# Swaps in a nanobody against a bacterial DUF1893 domain-containing protein

Target, the DUF1893 domain-containing protein: MEATFEVYLNDRLIFYSNGKWLHPLFDFEEFLLKENLDPATLFVKDKIVGKAAALLLVKFDIRHVHAGVLSEPGKRVMEDYNVSFSFDRLVKRISCKTEELLVLIDDLDEAYLMLKERAHR

Starting nanobody, numbered sequentially rather than by an antibody scheme: QVQLVESGGSLVQPGGSLRLSCAASGRISSNLLMGWFRQAPGKEREFVAAIVVELGLTNYADSAKGRFTLSRDNTKNTVYLQMNSLKPDDTAVYYCAARNGNSALLDEDSADYWGQGTQVTVSS

Predicted structure:
């Protein structure tokens, strides 16, 4: 994995980011809107996937994910939405404010709007 | 806001080699995608190769694989196209192109910046 966030189509890299926190995911959303690709055909590799990243990936209709580090709340999201996923390490939670803020938020649209506002996006 | 300057185009015999360079200047993001297109007389401009400058990852058109190598200068936003085993049908104007952003896809409609072009002529 060359960057912290990478997206592949048929084993070819099509999008990448070394941006911090959730900014790569919002940049990826902009890419998806511009490129007219079917998100279900894409493979996402992300170094760290917590609940926030998982909810955003589900919101974007991503169906295939590999996580370097996956949190248990993130795993639950991907299981609940039947995402095909793998990981190198599983942890109880990601140590960040968004993991705390999302403890009681499971609705995709509610999470998306809260996260987007918090990222100033 | 980004300027691209190509150099290195020349006349060369079949089987010869050339190295093209493209220097990017201006407001350059760390995630710049740079590459080369070419346009032969009477033909549409076609993709040759691209490099994700930050990562050094390359993608080649089928016509370039095995003969052309795209590389970067580690210290600046300059890329090089090493062209070996040149054939007459490689004759074209070679254009440097760039895209700011996080994309690893470079096509003619997605390129943000274009150079003026440099002529490569391969003739016997």
């Amino acid at each position: 994995m060359e960057a912290t966030f990478e997206v592949y189509l048929n084993d070819r890299l099509i999008f990448y980011s070394n941006g911090k926190w959730l900014h790569p995911l919002f940049d990826f959303e902009e890419f998806l809107l511009k490129e007219n690709l079917d998100p279900a055909t894409l493979f996402v590799k992300d170094k760290i996937v917590g609940k926030a990243a998982a909810l955003l990936l589900v919101k974007f209709d991503i169906r295939h994910v590999h996580a370097g580090v996956l949190s248990e709340p993130g795993k639950r999201v991907m299981e609940d939405y039947n995402v095909s996923f793998s990981f190198d390490r599983l942890v109880k939670r990601i140590s960040c404010k968004t993991e705390e803020l999302l403890v009681l938020i499971d609705d995709l649209d509610e999470a998306y709007l809260m996260l987007k506002e918090r990222a100033h996006r | 806001q980004v300027q691209l300057v190509e150099s290195g185009g020349s006349l060369v015999q079949p089987g010869g080699s050339l190295r093209l360079s493209c220097a990017a200047s201006g407001r350059i993001s760390s995630n710049l995608l740079m590459g080369w297109f070419r346009q032969a007389p009477g033909k549409e401009r076609e993709f040759v190769a691209a490099i994700v400058v930050e990562l050094g990852l390359t993608n080649y058109a089928d016509s370039a694989k095995g003969r052309f190598t795209l590389s970067r200068d580690n210290t600046k936003n300059t890329v090089y196209l090493q062209m070996n085993s040149l054939k007459p049908d490689d004759t074209a104007v070679y254009y440097c192109a760039a895209r700011n952003g996080n994309s690893a896809l470079l096509d003619e409609d997605s390129a943000d910046y274009w150079g003026q072009g440099t002529q490569v002529t391969v003739s016997s």

All structures and binding outcomes here are computed predictions, not measurements.

## L57->I

Q: Binder L57, in CDR2, rests against target E2. Does L57->I leave predicted binding better or worse than in the starting design?

A: Better. I57 gives up E2 and only grazes target L13, so the contacts do not explain the gain. This variant becomes the parent, the best design so far, on which the next swap is made.

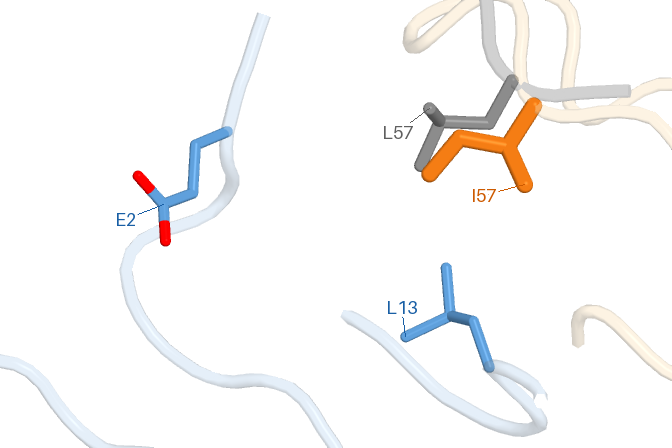
L57->I near target E2 and L13, with the old side chain gray, the new one orange and target residues blue. Only one of the repeated predictions is pictured each time, with dashes for its possible hydrogen bonds; a bond that most other predictions lack is treated as absent in the text.

## L105->I

Q: Binder L105, in CDR3, lies against target I14 on a strand and F31 on a helix. Is L105->I predicted to outperform the parent?

A: Yes, and the swap is kept. I105 touches the same residues, while binder N31 loses its backbone hydrogen bond to target Y16. Isoleucine, which branches closer to the backbone, may fit this hydrophobic patch better.

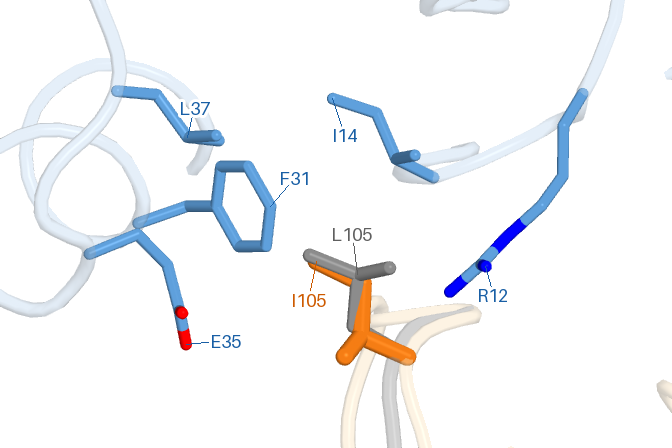
L105->I with target I14, F31 and E35.

## E54->S

Q: Binder E54, in CDR2, hydrogen-bonds to target loop residue N18. Is E54->S predicted to give a stronger binder, a weaker binder or no change?

A: A stronger binder, and the new parent. S54 only brushes target M1 and Y16, but in CDR3, binder G101 gains a backbone hydrogen bond to Y16 and binder A104 packs against it. Removing a long acidic side chain may let the loops settle around this tyrosine.

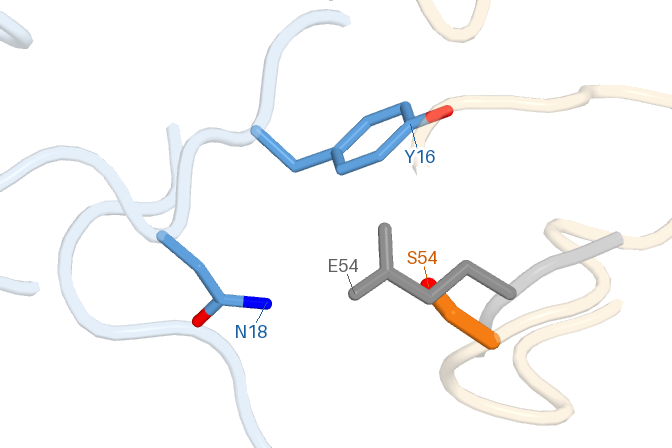
E54->S with target Y16 and N18.

## L32->F + L55->F + I57->L

Q: Binder L32, in CDR1, grazes target Y16. In CDR2, L55 covers target M1, E2, A3 and Y16, and I57 now leans on target L13. Does L32->F + L55->F + I57->L compromise predicted binding?

A: No, it improves it, and all three swaps carry forward. F32 makes a backbone hydrogen bond to target Y16, F55 adds target N18 to its partners, and L57 reaches target E6 as well as L13. Binder N59 also gains packing against L13. The broad F55 ring plausibly covers more surface, but no swap can be credited individually.

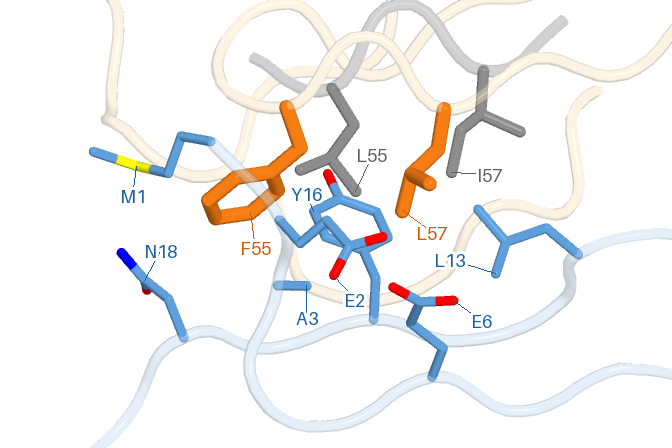
L55->F + I57->L with target M1, E2, A3, E6, L13, Y16 and N18.

## L33->M

Q: Binder L33, in CDR1, makes only glancing contact with target Y16. Is predicted binding better or worse after L33->M?

A: Worse, so the parent stays. M33 is just as marginal at Y16, and binder F55 loses contact with target M1. The cause is unclear, though an indirect effect on neighboring residues is possible.

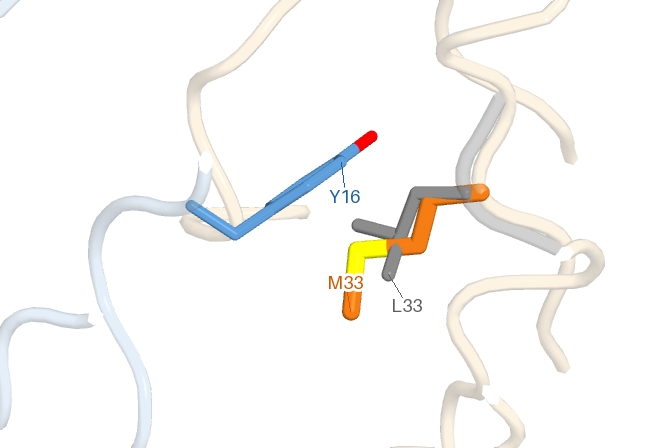
L33->M beside target Y16.

## N59->H

Q: Binder N59, in CDR2, sits against target R12 and L13 and hydrogen-bonds to the L13 backbone. Is it fair to expect N59->H to outperform the parent?

A: No, it is predicted to underperform by a wide margin and is dropped. H59 touches and hydrogen-bonds to R12 but lets go of L13, and binder L57 loses target E6. The small asparagine amide probably meets the strand's backbone in a way that the bulkier ring cannot.

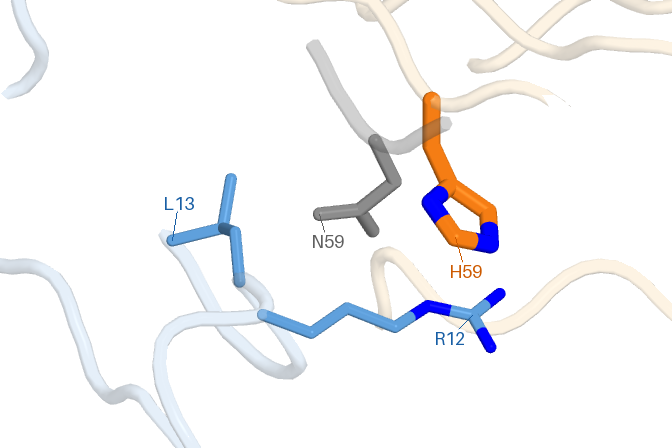
N59->H with target R12 and L13.

## L33->E + N59->I + I105->L

Q: Binder L33 skims target Y16, binder N59 holds target R12 and L13, and binder I105 contacts target I14, F31 and E35. Where does the prediction place L33->E + N59->I + I105->L: stronger, weaker or unchanged?

A: Far weaker, and the parent is retained. The variant has no reliable modelled placement, so its contacts are unknown. Isoleucine cannot supply an amide's hydrogen bond, glutamate adds charge near Y16, and I105->L undoes an earlier gain. Any of these could contribute.

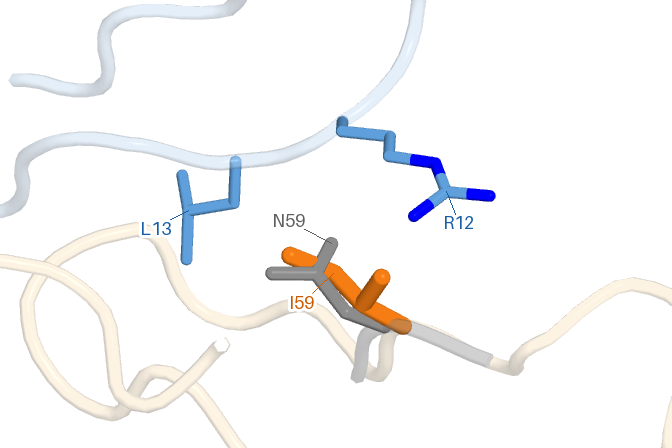
N59->I near target R12 and L13, with the variant laid onto the parent's pose.

## L33->R + F55->Y + N102->A

Q: Binder L33 lightly touches target Y16, and binder F55 spans target M1, E2, A3, Y16 and N18. In CDR3, N102 lies against target F15 and hydrogen-bonds to the Y16 backbone. Does L33->R + F55->Y + N102->A compromise predicted binding?

A: Yes, severely, and the swaps are discarded. No dependable complex emerges. Alanine could keep N102's backbone pairing but not its side-chain hydrogen bond, and arginine brings bulk and charge. The separate effects cannot be untangled here.

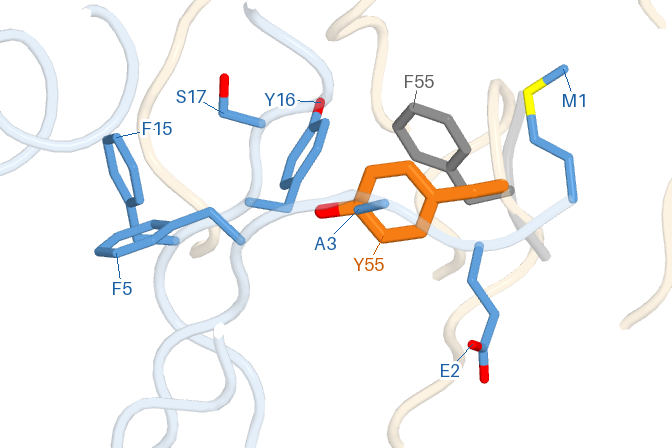
F55->Y near target M1, E2, A3 and Y16, with the variant superimposed on the parent's pose.

## F55->Y

Q: Binder F55 rests on the target's first residues, M1 to A3, and on its Y16 and N18. Does F55->Y alone leave predicted binding better or worse?

A: Worse, so F55 stays. Y55 loses M1 and keeps the other partners, while binder N31 gains packing against Y16. The added hydroxyl may suit the nonpolar methionine's surroundings less well than a plain ring does.

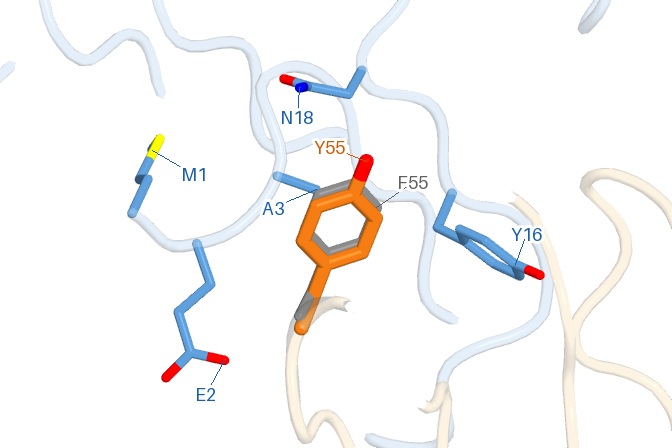
F55->Y with target M1, E2, A3, Y16 and N18.

## L57->A

Q: Binder L57 bridges target strand residues E6 and L13. Does L57->A beat the parent in predicted binding?

A: No, it falls far short and is set aside. A57 hardly reaches L13, and binder N59 loses its packing there too. A methyl group seems too small to fill the space or support the neighboring contact.

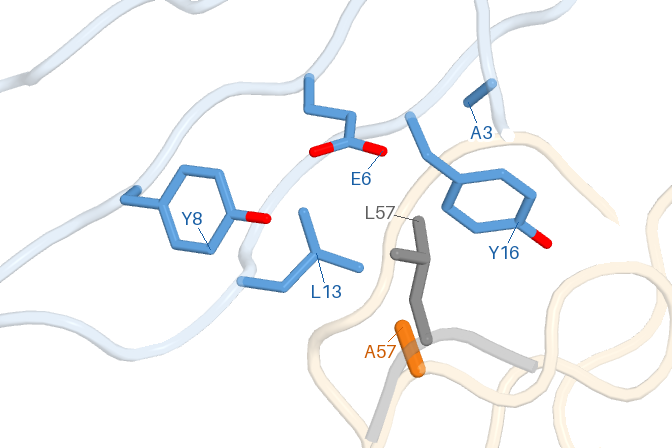
L57->A with target A3, E6, Y8, L13 and Y16.

## L57->Y

Q: L57->Y puts an aromatic ring where the binder's leucine meets target E6 and L13. Is the modelled binder stronger, weaker or unchanged?

A: Weaker, so leucine remains. Y57 touches target M1 and L13 and hydrogen-bonds to the L13 backbone. However, binder N59 loses both its bond and its packing to L13, and binder F55 trades target N18 for L13. Tyrosine appears to win its contacts by displacing a useful neighbor.

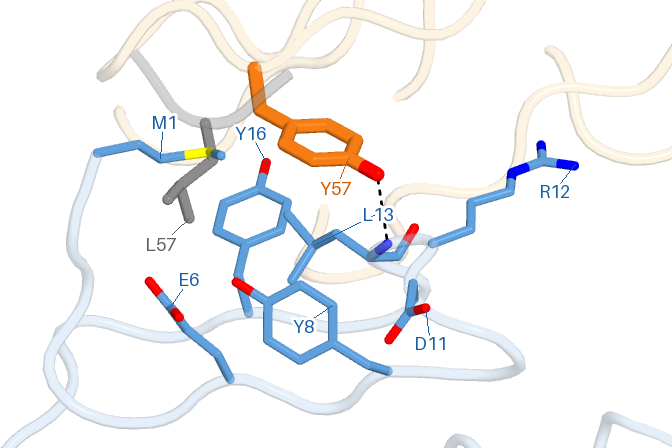
L57->Y with target M1, E6, R12 and L13.

## N31->Y + L33->I + V52->N

Q: In CDR1, N31 brushes target Y16 and N18, and L33 brushes Y16. In CDR2, V52 presses against that same tyrosine. Does N31->Y + L33->I + V52->N harm predicted binding?

A: Yes, greatly, and the parent stands. The variant cannot be placed on the target with confidence. Making a hydrophobic contact polar at binder position 52 is a plausible cause, although the CDR1 swaps may also matter.

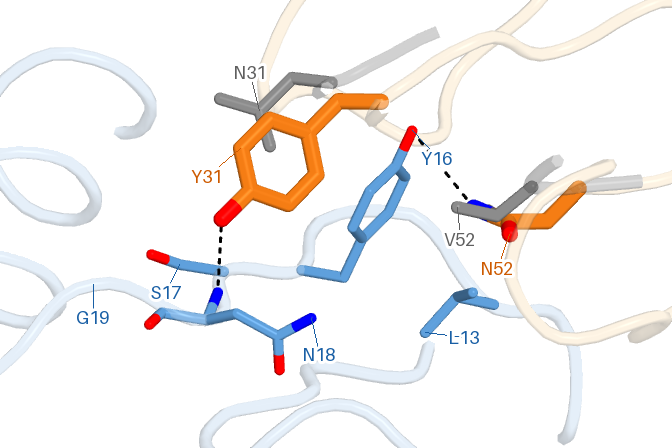
N31->Y + V52->N with target Y16, S17 and N18.

## I28->T + L33->M + S110->T

Q: Binder I28 in CDR1 and S110 in CDR3 have no lasting target contact, while L33 grazes target Y16. Is predicted binding better or worse with I28->T + L33->M + S110->T?

A: Better, and this variant becomes the parent. Neither threonine engages the target steadily, and M33 still only grazes Y16, so the contacts offer no explanation. Since L33->M alone is unfavorable, one or both threonines presumably help, perhaps through loop shape.

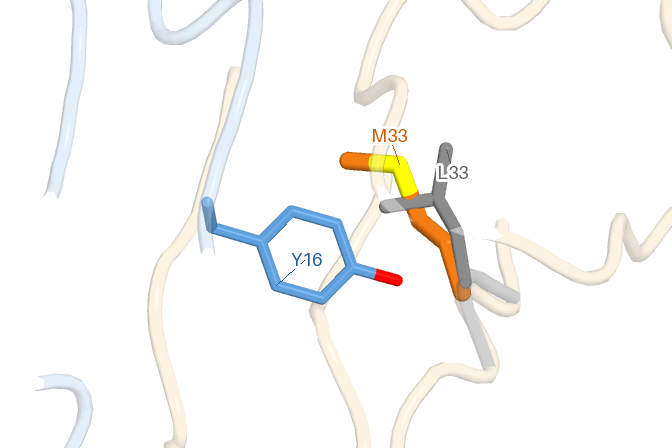
L33->M next to target Y16.

## I105->V

Q: Binder I105 nestles against target I14, F31 and E35. Is the I105->V variant expected to outperform the parent?

A: No, it is predicted to do far worse, with no trustworthy binding arrangement, and is not kept. Valine has isoleucine's branching but one carbon fewer. Together with the leucine comparison, this suggests that the patch needs both reach and a particular shape.

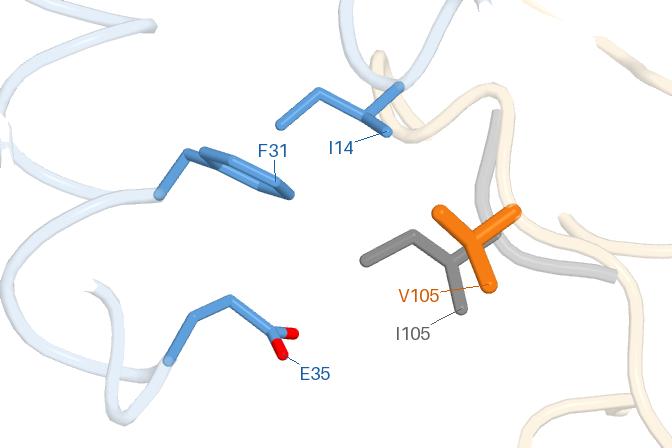
I105->V with target I14, F31 and E35.

## F32->M + A104->V + I105->N

Q: Binder F32 makes a backbone hydrogen bond to target Y16. Binder A104 tucks against target L13, I14 and Y16, pairing backbones with I14, and binder I105 meets target I14, F31 and E35. Does F32->M + A104->V + I105->N give stronger, weaker or unchanged predicted binding?

A: Far weaker, so the parent is kept. No reliable pose is found. Valine may crowd the backbone pairing, and asparagine puts a polar group on a hydrophobic patch, but this variant isolates none of its swaps.

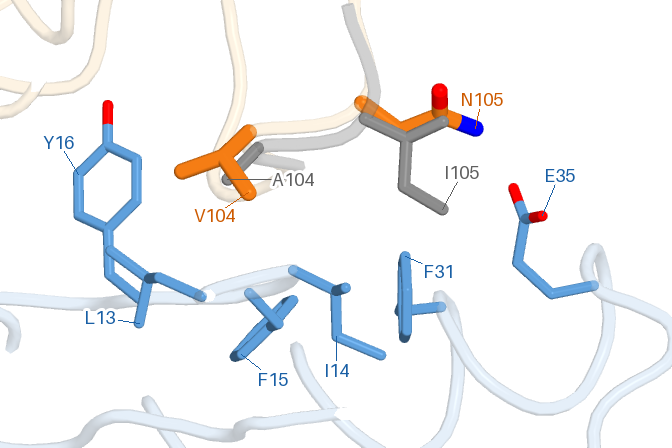
A104->V + I105->N with target L13, I14, Y16, F31 and E35.

## The accumulated swaps

The best design overall carries I28->T + L32->F + L33->M + E54->S + L55->F + L105->I + S110->T, with position 57 back at leucine. It is predicted to bind far better than the start, and its interface is modelled with confidence.

Final sequence: QVQLVESGGSLVQPGGSLRLSCAASGRTSSNFMMGWFRQAPGKEREFVAAIVVSFGLTNYADSAKGRFTLSRDNTKNTVYLQMNSLKPDDTAVYYCAARNGNSAILDEDTADYWGQGTQVTVSS

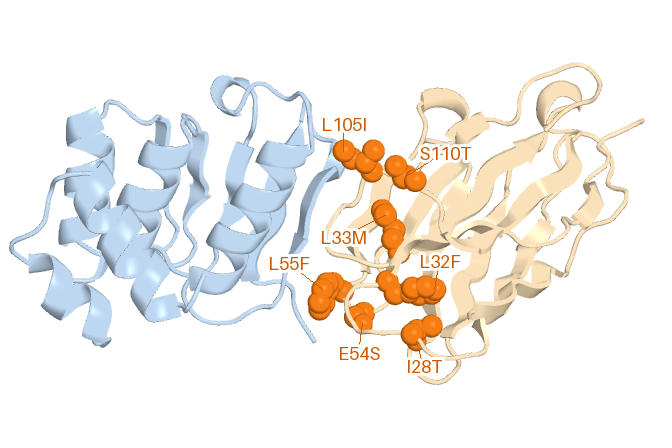
The whole final complex, with the target pale blue, the binder pale orange and side chains that differ from the start as orange spheres.

## What this target wants from a binder

The predictions favor a binder that grips the target strand from R12 to Y16. In CDR3, N102 and A104 pair backbones with target Y16 and I14, while binder F32 and G101 add backbone hydrogen bonds to Y16. Binder V52 also lies against Y16, binder S103 against target F31, and framework F47 against target R12.

Around this core, the favored binder side chains are a plain aromatic ring at 55 for the target's N-terminus, a medium aliphatic chain at 57 for target L13, asparagine at 59 for the L13 backbone, and isoleucine at 105 for target I14 and F31. Serine is preferred to glutamate at binder position 54.

The predictions argue against shortening binder residues 57 or 105, placing tyrosine at 55 or 57, or placing histidine at 59. They also favor keeping binder V52, N102 and A104, though less certainly, because those residues change only alongside other swaps.